A minibinder against a DUF3168 domain-containing protein

The target, from a DUF3168 domain-containing protein, had the sequence: MKSDGAIKTDVYRYINESGFMNNVNGKLSKTMRPHNSHKEDVVISILANEGTQLQTAIINVNIYIQDQDVDGQFEENTIRVDEICKLAWNLLETFRTSEYAAHAIEQRVYATSTGEHVINNQVEYKLIND

The starting design, a 69-residue minibinder, had the sequence: SDEEQREALESAINFLAPQLAPFLANGEPTPEEMEIIRAKVSVVRVIIERNGLTAEEMIELVRERIRSQ

The two are predicted to dock like this:
């Protein structure tokens, strides 16, 4: 059985070691987005952690993309969002170590009240028992 | 710096090797497997480009790393 913290650390290490963060200008976090950030941060959180026979968890990997000013109106930066969506899916669609297997279940994009769009990647994590 | 770029490249190769070994260790990837390979390689494209490499050259470097393990 693994704790929420340990599961987030596994995903943090995978994302960090992949070099994905070179594609964005923000920071990777397992806890909270940096205070008042307007950067393209990546935040890992646990949505659900089931300690049943197979030990599974559902993890959110959220990536923040700033809206753009188009003729005086701020709107989704669709080109940047689409670019990062593809890279995030390429990273998260399937990955594994000797200890766990994980795969992306769903990717959604939604607006915030702070002039950003969030790319939400929902990832299923399964502990591999020998 | 050039040393940082080379260190990032080495790290990217070491990251990709275990992820791509199922597809590259035992013959030619299928078209579907090649799509997965290209997807994983695309995540590190900035590092590849900074080192003056193509995606195909990177795949070959990863294949060599898999063979040496």
């Amino acid at each position: 059985m693994k704790s929420d913290g340990a599961i987030k650390t596994d995903v943090y290490r995978y994302i960090n070691e992949s070099g994905f963060m070179n594609n964005v200008n923000g920071k990777l976090s397992k806890t909270m987005r940096p205070h008042n950030s307007h950067k393209e941060d990546v935040v890992i959180s646990i949505l659900a952690n089931e300690g049943t026979q197979l030990q599974t968890a559902i993890i959110n990997v959220n990536i923040y993309i700033q809206d753009q000013d188009v003729d005086g109106q701020f709107e989704e930066n669709t080109i940047r969002v689409d670019e990062i969506c593809k890279l995030a899916w390429n990273l998260l669609e399937t990955f594994r170590t000797s200890e766990y297997a994980a795969h992306a279940i769903e990717q959604r994009v939604y607006a915030t009240s702070t002039g950003e769009h969030v790319i939400n990647n929902q990832v299923e994590y399964k502990l591999i028992n020998d | 710096s050039d040393e940082e770029q080379r260190e990032a490249l080495e790290s990217a190769i070491n990251f990709l090797a275990p992820q791509l070994a199922p597809f590259l260790a035992n013959g030619e990837p299928t078209p579907e497997e090649m799509e997965i390979i290209r997807a994983k390689v695309s995540v590190v494209r900035v590092i590849i480009e900074r080192n003056g490499l193509t995606a195909e050259e990177m795949i070959e470097l990863v294949r060599e790393r898999i063979r040496s393990q």

The site comprised target helices around Tyr14 and Asn90 and a neighboring strand. From the binder's first helix, Phe15 lay against target Tyr14, Glu17 and Ser18. From its second, Val43 nestled among target Phe20, Asn90 and Leu91, flanked by Ala39 and the polar Lys40, Ser42 and Arg45.

All structures and effects described here were predicted by computation, not measured. Each variant carried mutations in the binder and was compared with its template, the best design up to that point.

With Gln19 to Val and Ser42 to Ala, the target was expected to be held more weakly. Ser42 had donated or accepted a hydrogen bond at target Asn90, which an alanine side chain cannot do, while Gln19 had only grazed the target. The variant could not be placed reliably, so the cause remained uncertain.

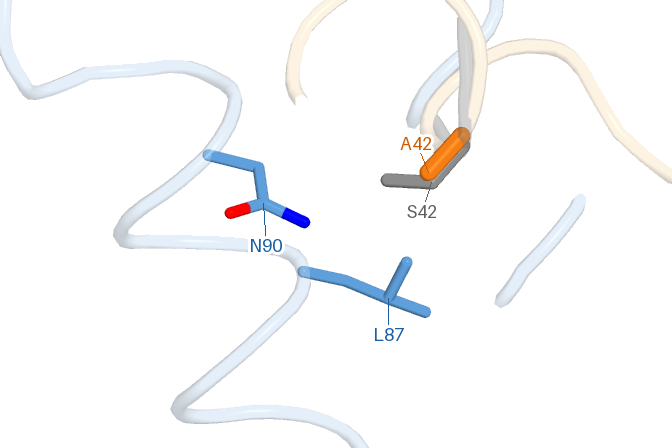
Ser42 to Ala near target Leu87 and Asn90, with the old side chain gray, the new one orange and target residues blue. Throughout, dashed lines are the polar contacts of just the one model drawn; the description keeps to bonds found in a majority of the models.

The Glu7 to Ala and Val44 to Pro variant was predicted to bind far more strongly, and became the template. Neither position explained this directly: residue 7 had no steady contact, and residue 44 brushed target Ser18 before and after. Nearby, however, binder Val43, Arg45 and Val46 gained packing against target Ser18, Leu87 and Asn22, respectively, suggesting that the second helix had settled more closely.

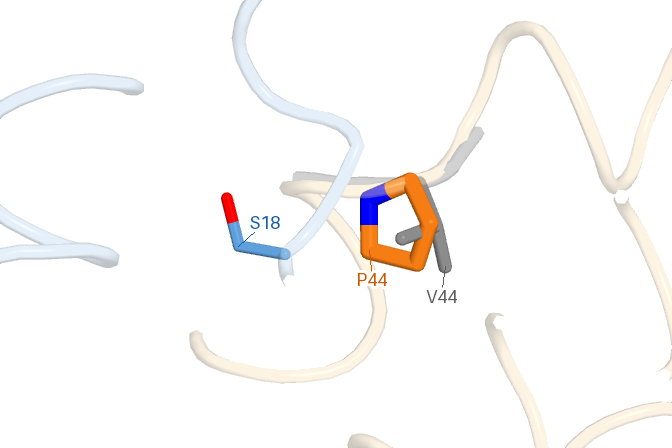
Val44 to Pro beside target Ser18.

In the computational screen, Val43 to Thr with Pro44 to Val was predicted to weaken binding greatly. No dependable complex emerged. Threonine would bring a hydroxyl against the nonpolar target residues Phe20 and Leu91, a plausible penalty, although the return to valine at position 44 may also have mattered.

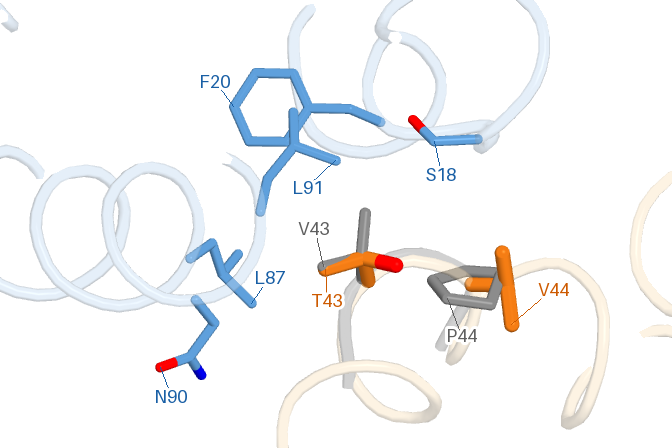
Val43 to Thr and Pro44 to Val near target Ser18, Phe20, Asn90 and Leu91.

Relative to the template, Phe15 to Tyr with Ala39 to Ile seemed in the model to strongly disfavor complex formation. Tyrosine kept the packing on target Tyr14 and Ser18 but not Glu17, and isoleucine still met target Asn90. Despite gains elsewhere, binder Lys40 lost hydrogen bonds to target Tyr14 and Leu91, perhaps disturbed by its bulkier neighbor.

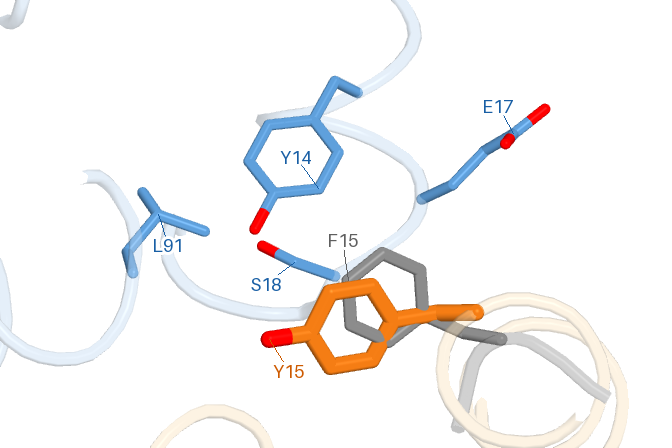
Phe15 to Tyr near target Tyr14, Glu17, Ser18 and Leu91.

With Gln19 to Val and Ala39 to Ser, the predicted hold on the target was far weaker. Residue 19 lost its light contact with target Tyr14, while Ser39 and binder Lys40 each gained a hydrogen bond to target Asn90. These contacts did not explain so large a loss, though an added hydrogen bond need not repay the cost of displacing water.

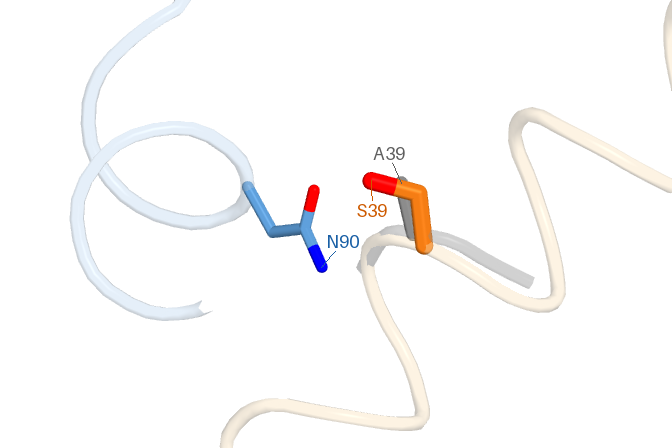
Ala39 to Ser beside target Asn90.

The Lys40 to Leu variant was expected to bind on par with the template and was not kept. Lysine had hydrogen-bonded to target Tyr14 and the backbone of Leu91 and Thr94, whereas leucine scarcely reached target Asn90. That polar network apparently offered little net advantage.

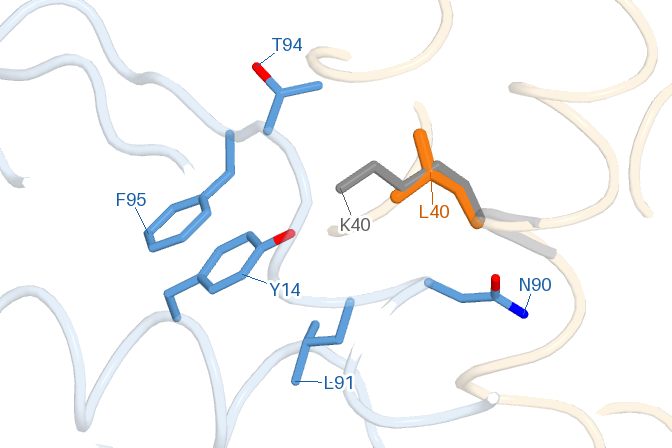
Lys40 to Leu near target Tyr14, Asn90, Leu91 and Thr94.

In the screen, Pro44 to Ala was predicted to leave binding essentially unchanged. Both residues skimmed target Ser18, and binder Arg45 gained a hydrogen bond to target Asn23. Proline stayed, but its ring seemed unnecessary for the earlier improvement.

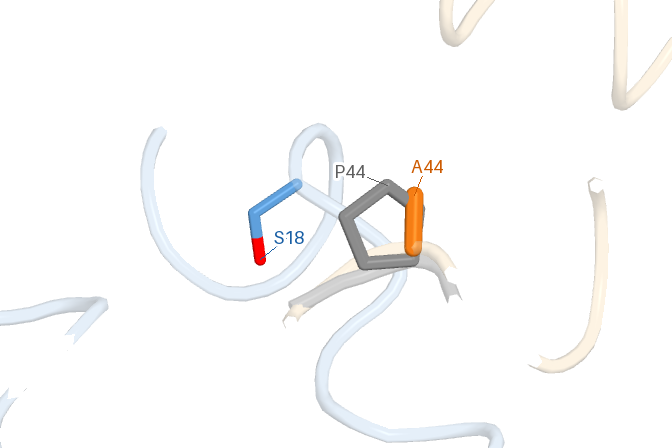
Pro44 to Ala beside target Ser18.

Against the template, Val43 to Glu with Ile47 to Leu was computed to disfavor association heavily. Val43 had occupied the patch around target Phe20 and Leu91, and Ile47 had rested on target Asn22. Burying a carboxylate in that patch would probably be costly, but the variant's position was uncertain and neither mutation was tested alone.

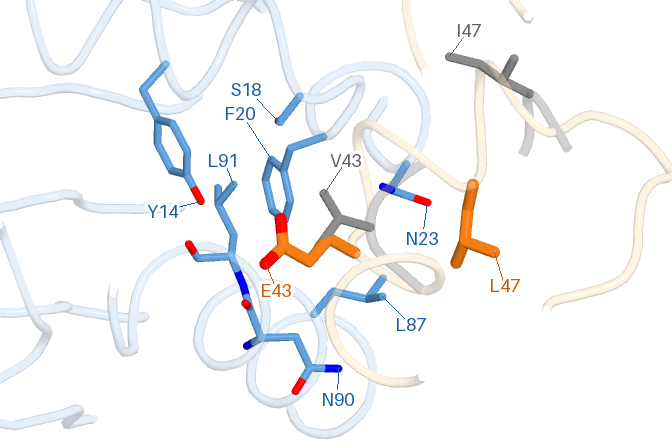
Val43 to Glu and Ile47 to Leu, laid onto the template's pose, near target Phe20, Asn23, Asn90 and Leu91.

With Phe15 to Gln and Ala39 to His, the target was expected to be held far more weakly. The model found no convincing arrangement. Losing the aromatic ring against target Tyr14 and crowding target Asn90 with histidine were both possible causes.

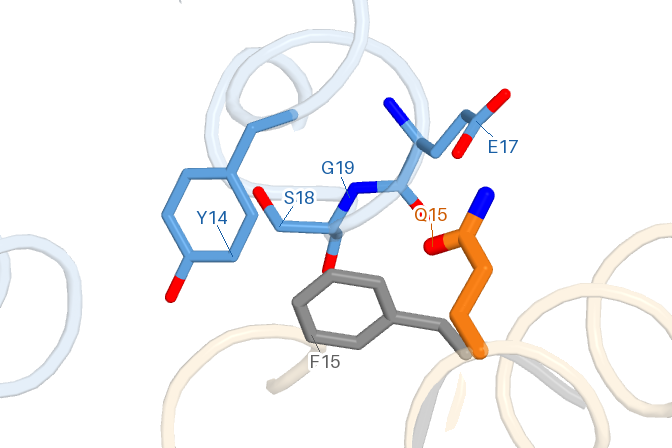
Phe15 to Gln, laid onto the template's pose, near target Tyr14, Glu17 and Ser18.

The Val43 to Ile and Ile47 to Met variant showed weaker predicted binding than the template. Ile43 kept all of valine's partners, while residue 47 moved from target Asn22 to Gly19, and binder Lys40 traded a backbone hydrogen bond at target Leu91 for one at Asn90. Even conservative mutations apparently disturbed the fit here.

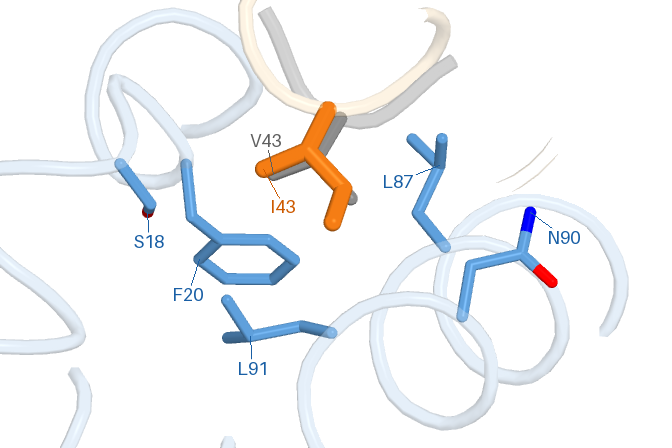
Val43 to Ile near target Ser18, Phe20, Asn90 and Leu91.

In the calculations, Ala39 to Glu was predicted to weaken binding. Glutamate lay against target Asn90 as alanine had, but brought its negative charge close to target Glu93, making repulsion a likely explanation.

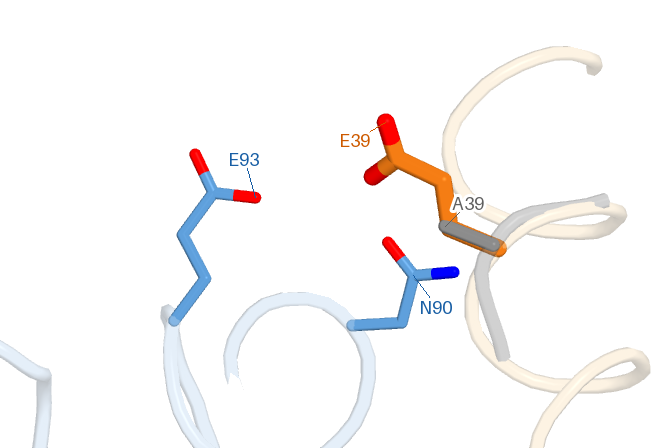
Ala39 to Glu near target Asn90 and Glu93.

Relative to the template, Phe15 to Tyr with Asn26 to Asp seemed in the model to favor complex formation, and both were carried forward. Tyrosine kept phenylalanine's contacts and added target Leu91, while loop residue 26 made no steady contact in either form. Binder Ser11 and Gln19 gained hydrogen bonds to the target backbone at Glu17 and Arg96, respectively, and Gln19 also settled against target Phe95. This cast suspicion on Ile39 in the earlier tyrosine variant, although a contribution from Asp26 could not be excluded.

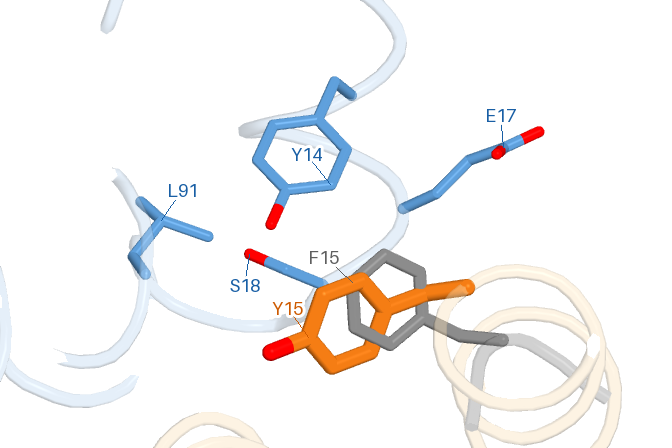
Phe15 to Tyr among target Tyr14, Glu17, Ser18 and Leu91.

With Gln19 to Asn, the target was expected to be held about equally tightly, and glutamine remained. The shorter amide lost contact with target Tyr14 but preserved the interactions with Phe95 and the Arg96 backbone, which apparently sufficed.

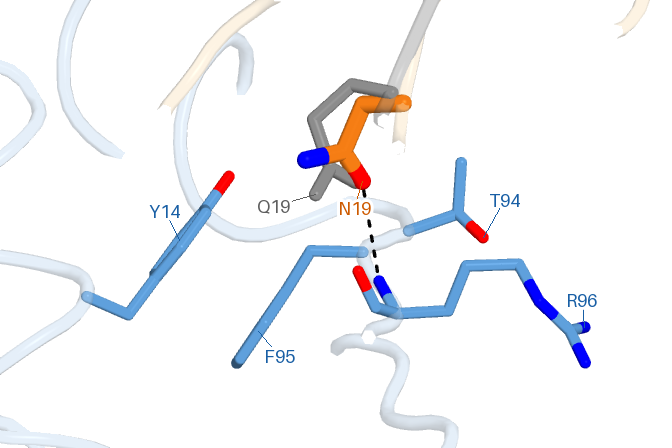
Gln19 to Asn near target Tyr14, Phe95 and Arg96.

The Arg45 to Ile variant was predicted to bind far more weakly than the template. A salt bridge to target Glu83 gave way to a glancing contact with target Asn23. The loss could have reflected either the missing charge or the poor fit of a branched, nonpolar side chain among polar neighbors.

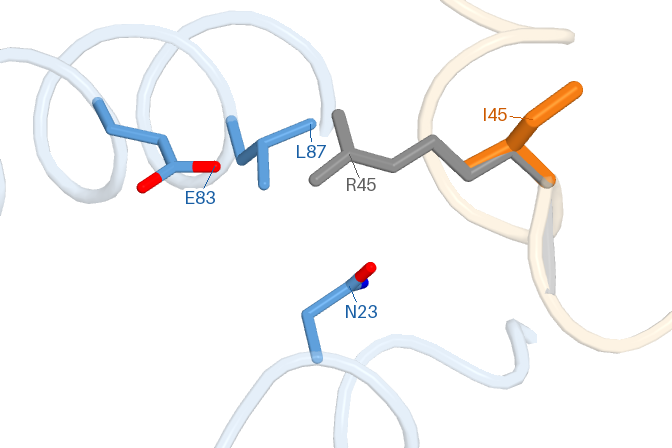
Arg45 to Ile near target Asn23, Glu83 and Leu87.

In the screen, Pro18 to Ala was predicted to strengthen binding, and it entered the template. Proline had grazed target Arg96, whereas alanine made no steady contact. Binder Tyr15 meanwhile gained a hydrogen bond to target Tyr14 and lost its packing on target Leu91. The benefit was probably indirect, since alanine restores a backbone NH and may have relaxed the first helix.

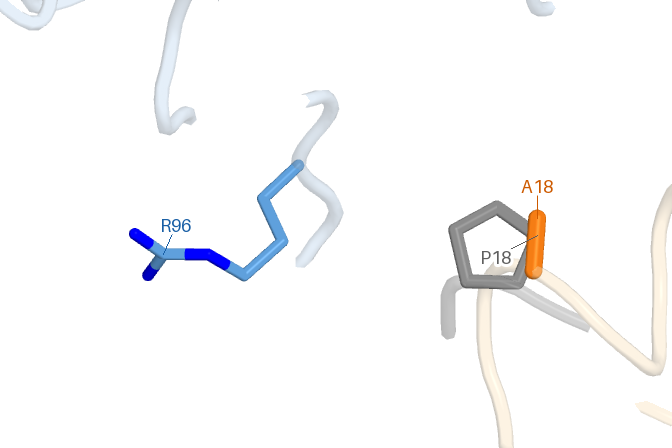
Pro18 to Ala near target Arg96.

Compared with the template, Tyr15 to Trp with Val46 to Ser left computed complex formation about the same, and neither was retained. Tryptophan hydrogen-bonded to the backbone of target Tyr14 and reached Leu91, while serine kept valine's contact with target Asn22. Binder Gln19 lost its packing on target Phe95, possibly offsetting any gain.

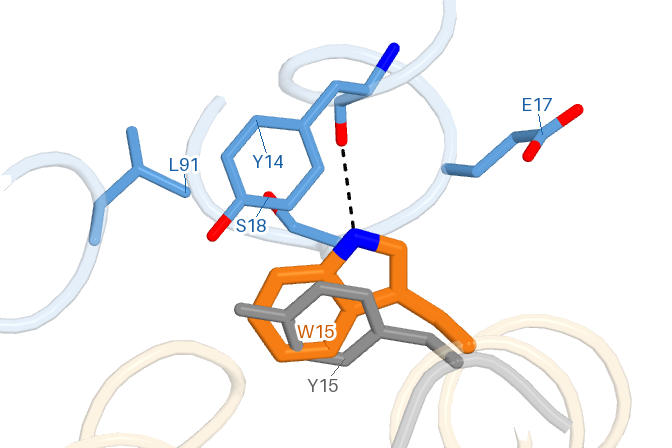
Tyr15 to Trp near target Tyr14, Glu17, Ser18 and Leu91.

With Arg45 to Gln, the predicted hold on the target was about as tight, and arginine stayed. Glutamine gave up the salt bridge to target Glu83 and the packing on Leu87, only brushing target Asn23 and Leu87. The charge thus seemed dispensable, at least in this template, and isoleucine's penalty more likely arose from its shape or nonpolar character.

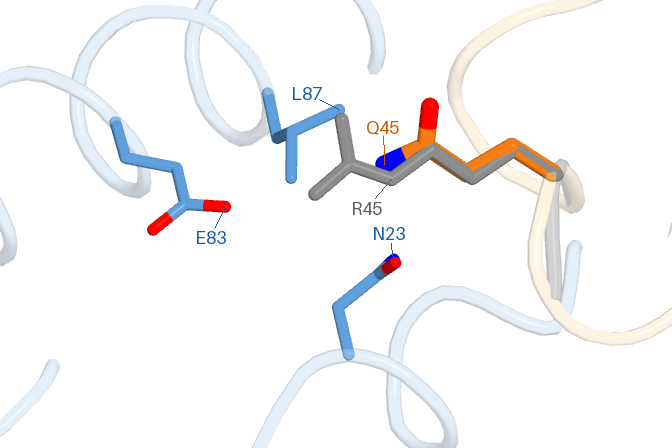
Arg45 to Gln near target Asn23, Glu83 and Leu87.

The Lys40 to Ser and Arg50 to Leu variant was expected to bind far more weakly, and its placement was unresolved. Lys40 had hydrogen-bonded to target Tyr14 and the backbone of Asn90, Leu91 and Thr94, while Arg50 had hardly reached target Asn22. Because leucine had been tolerated at position 40, lost hydrogen bonds seemed an incomplete explanation. Serine's small size or the mutation at 50 may have contributed.

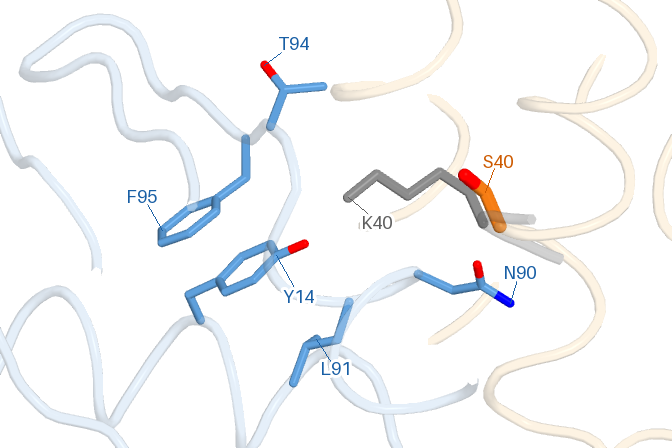
Lys40 to Ser, laid onto the template's pose, near target Tyr14, Asn90, Leu91 and Thr94.

The best design combined Glu7 to Ala, Phe15 to Tyr, Pro18 to Ala, Asn26 to Asp and Val44 to Pro. It gave a confidently modelled interface and was predicted to bind far more strongly than the starting design.

Its sequence was: SDEEQRAALESAINYLAAQLAPFLADGEPTPEEMEIIRAKVSVPRVIIERNGLTAEEMIELVRERIRSQ

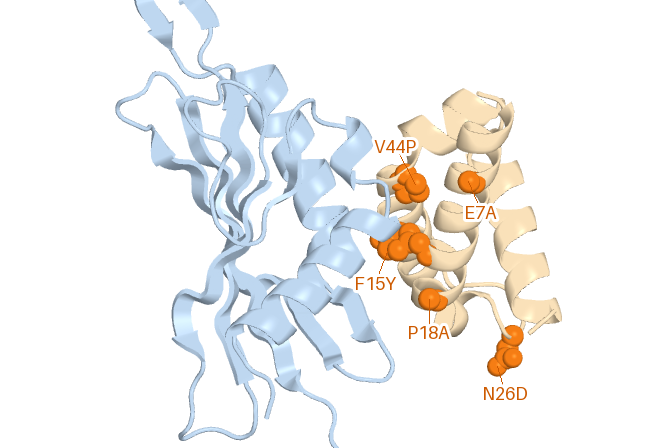
The final complex, with the target pale blue, the binder pale orange and side chains that differ from the start as orange spheres.

Overall, the predictions favored a binder resting on two helices. The first supplied an aromatic residue at 15, tyrosine or tryptophan, against target Tyr14, Glu17 and Ser18, and an amide at 19 reaching target Phe95 and Arg96, with alanine preferred to proline at 18. The second supplied valine at 43 against target Phe20 and Leu91, with the small Ala39 and Ser42 beside target Asn90 and Val46 and Ile47 on target Asn22. It accepted lysine or leucine at 40, proline or alanine at 44, and a long polar side chain, arginine or glutamine, at 45.

The predictions argued most directly against glutamate at binder position 39 and isoleucine at 45. Paired mutations also warned, less conclusively, against larger or more polar residues at 39 and 43, valine at 19 or 44, serine at 40 and loss of the ring at 15. Close fit and helix geometry appeared to be better guides than added hydrogen bonds.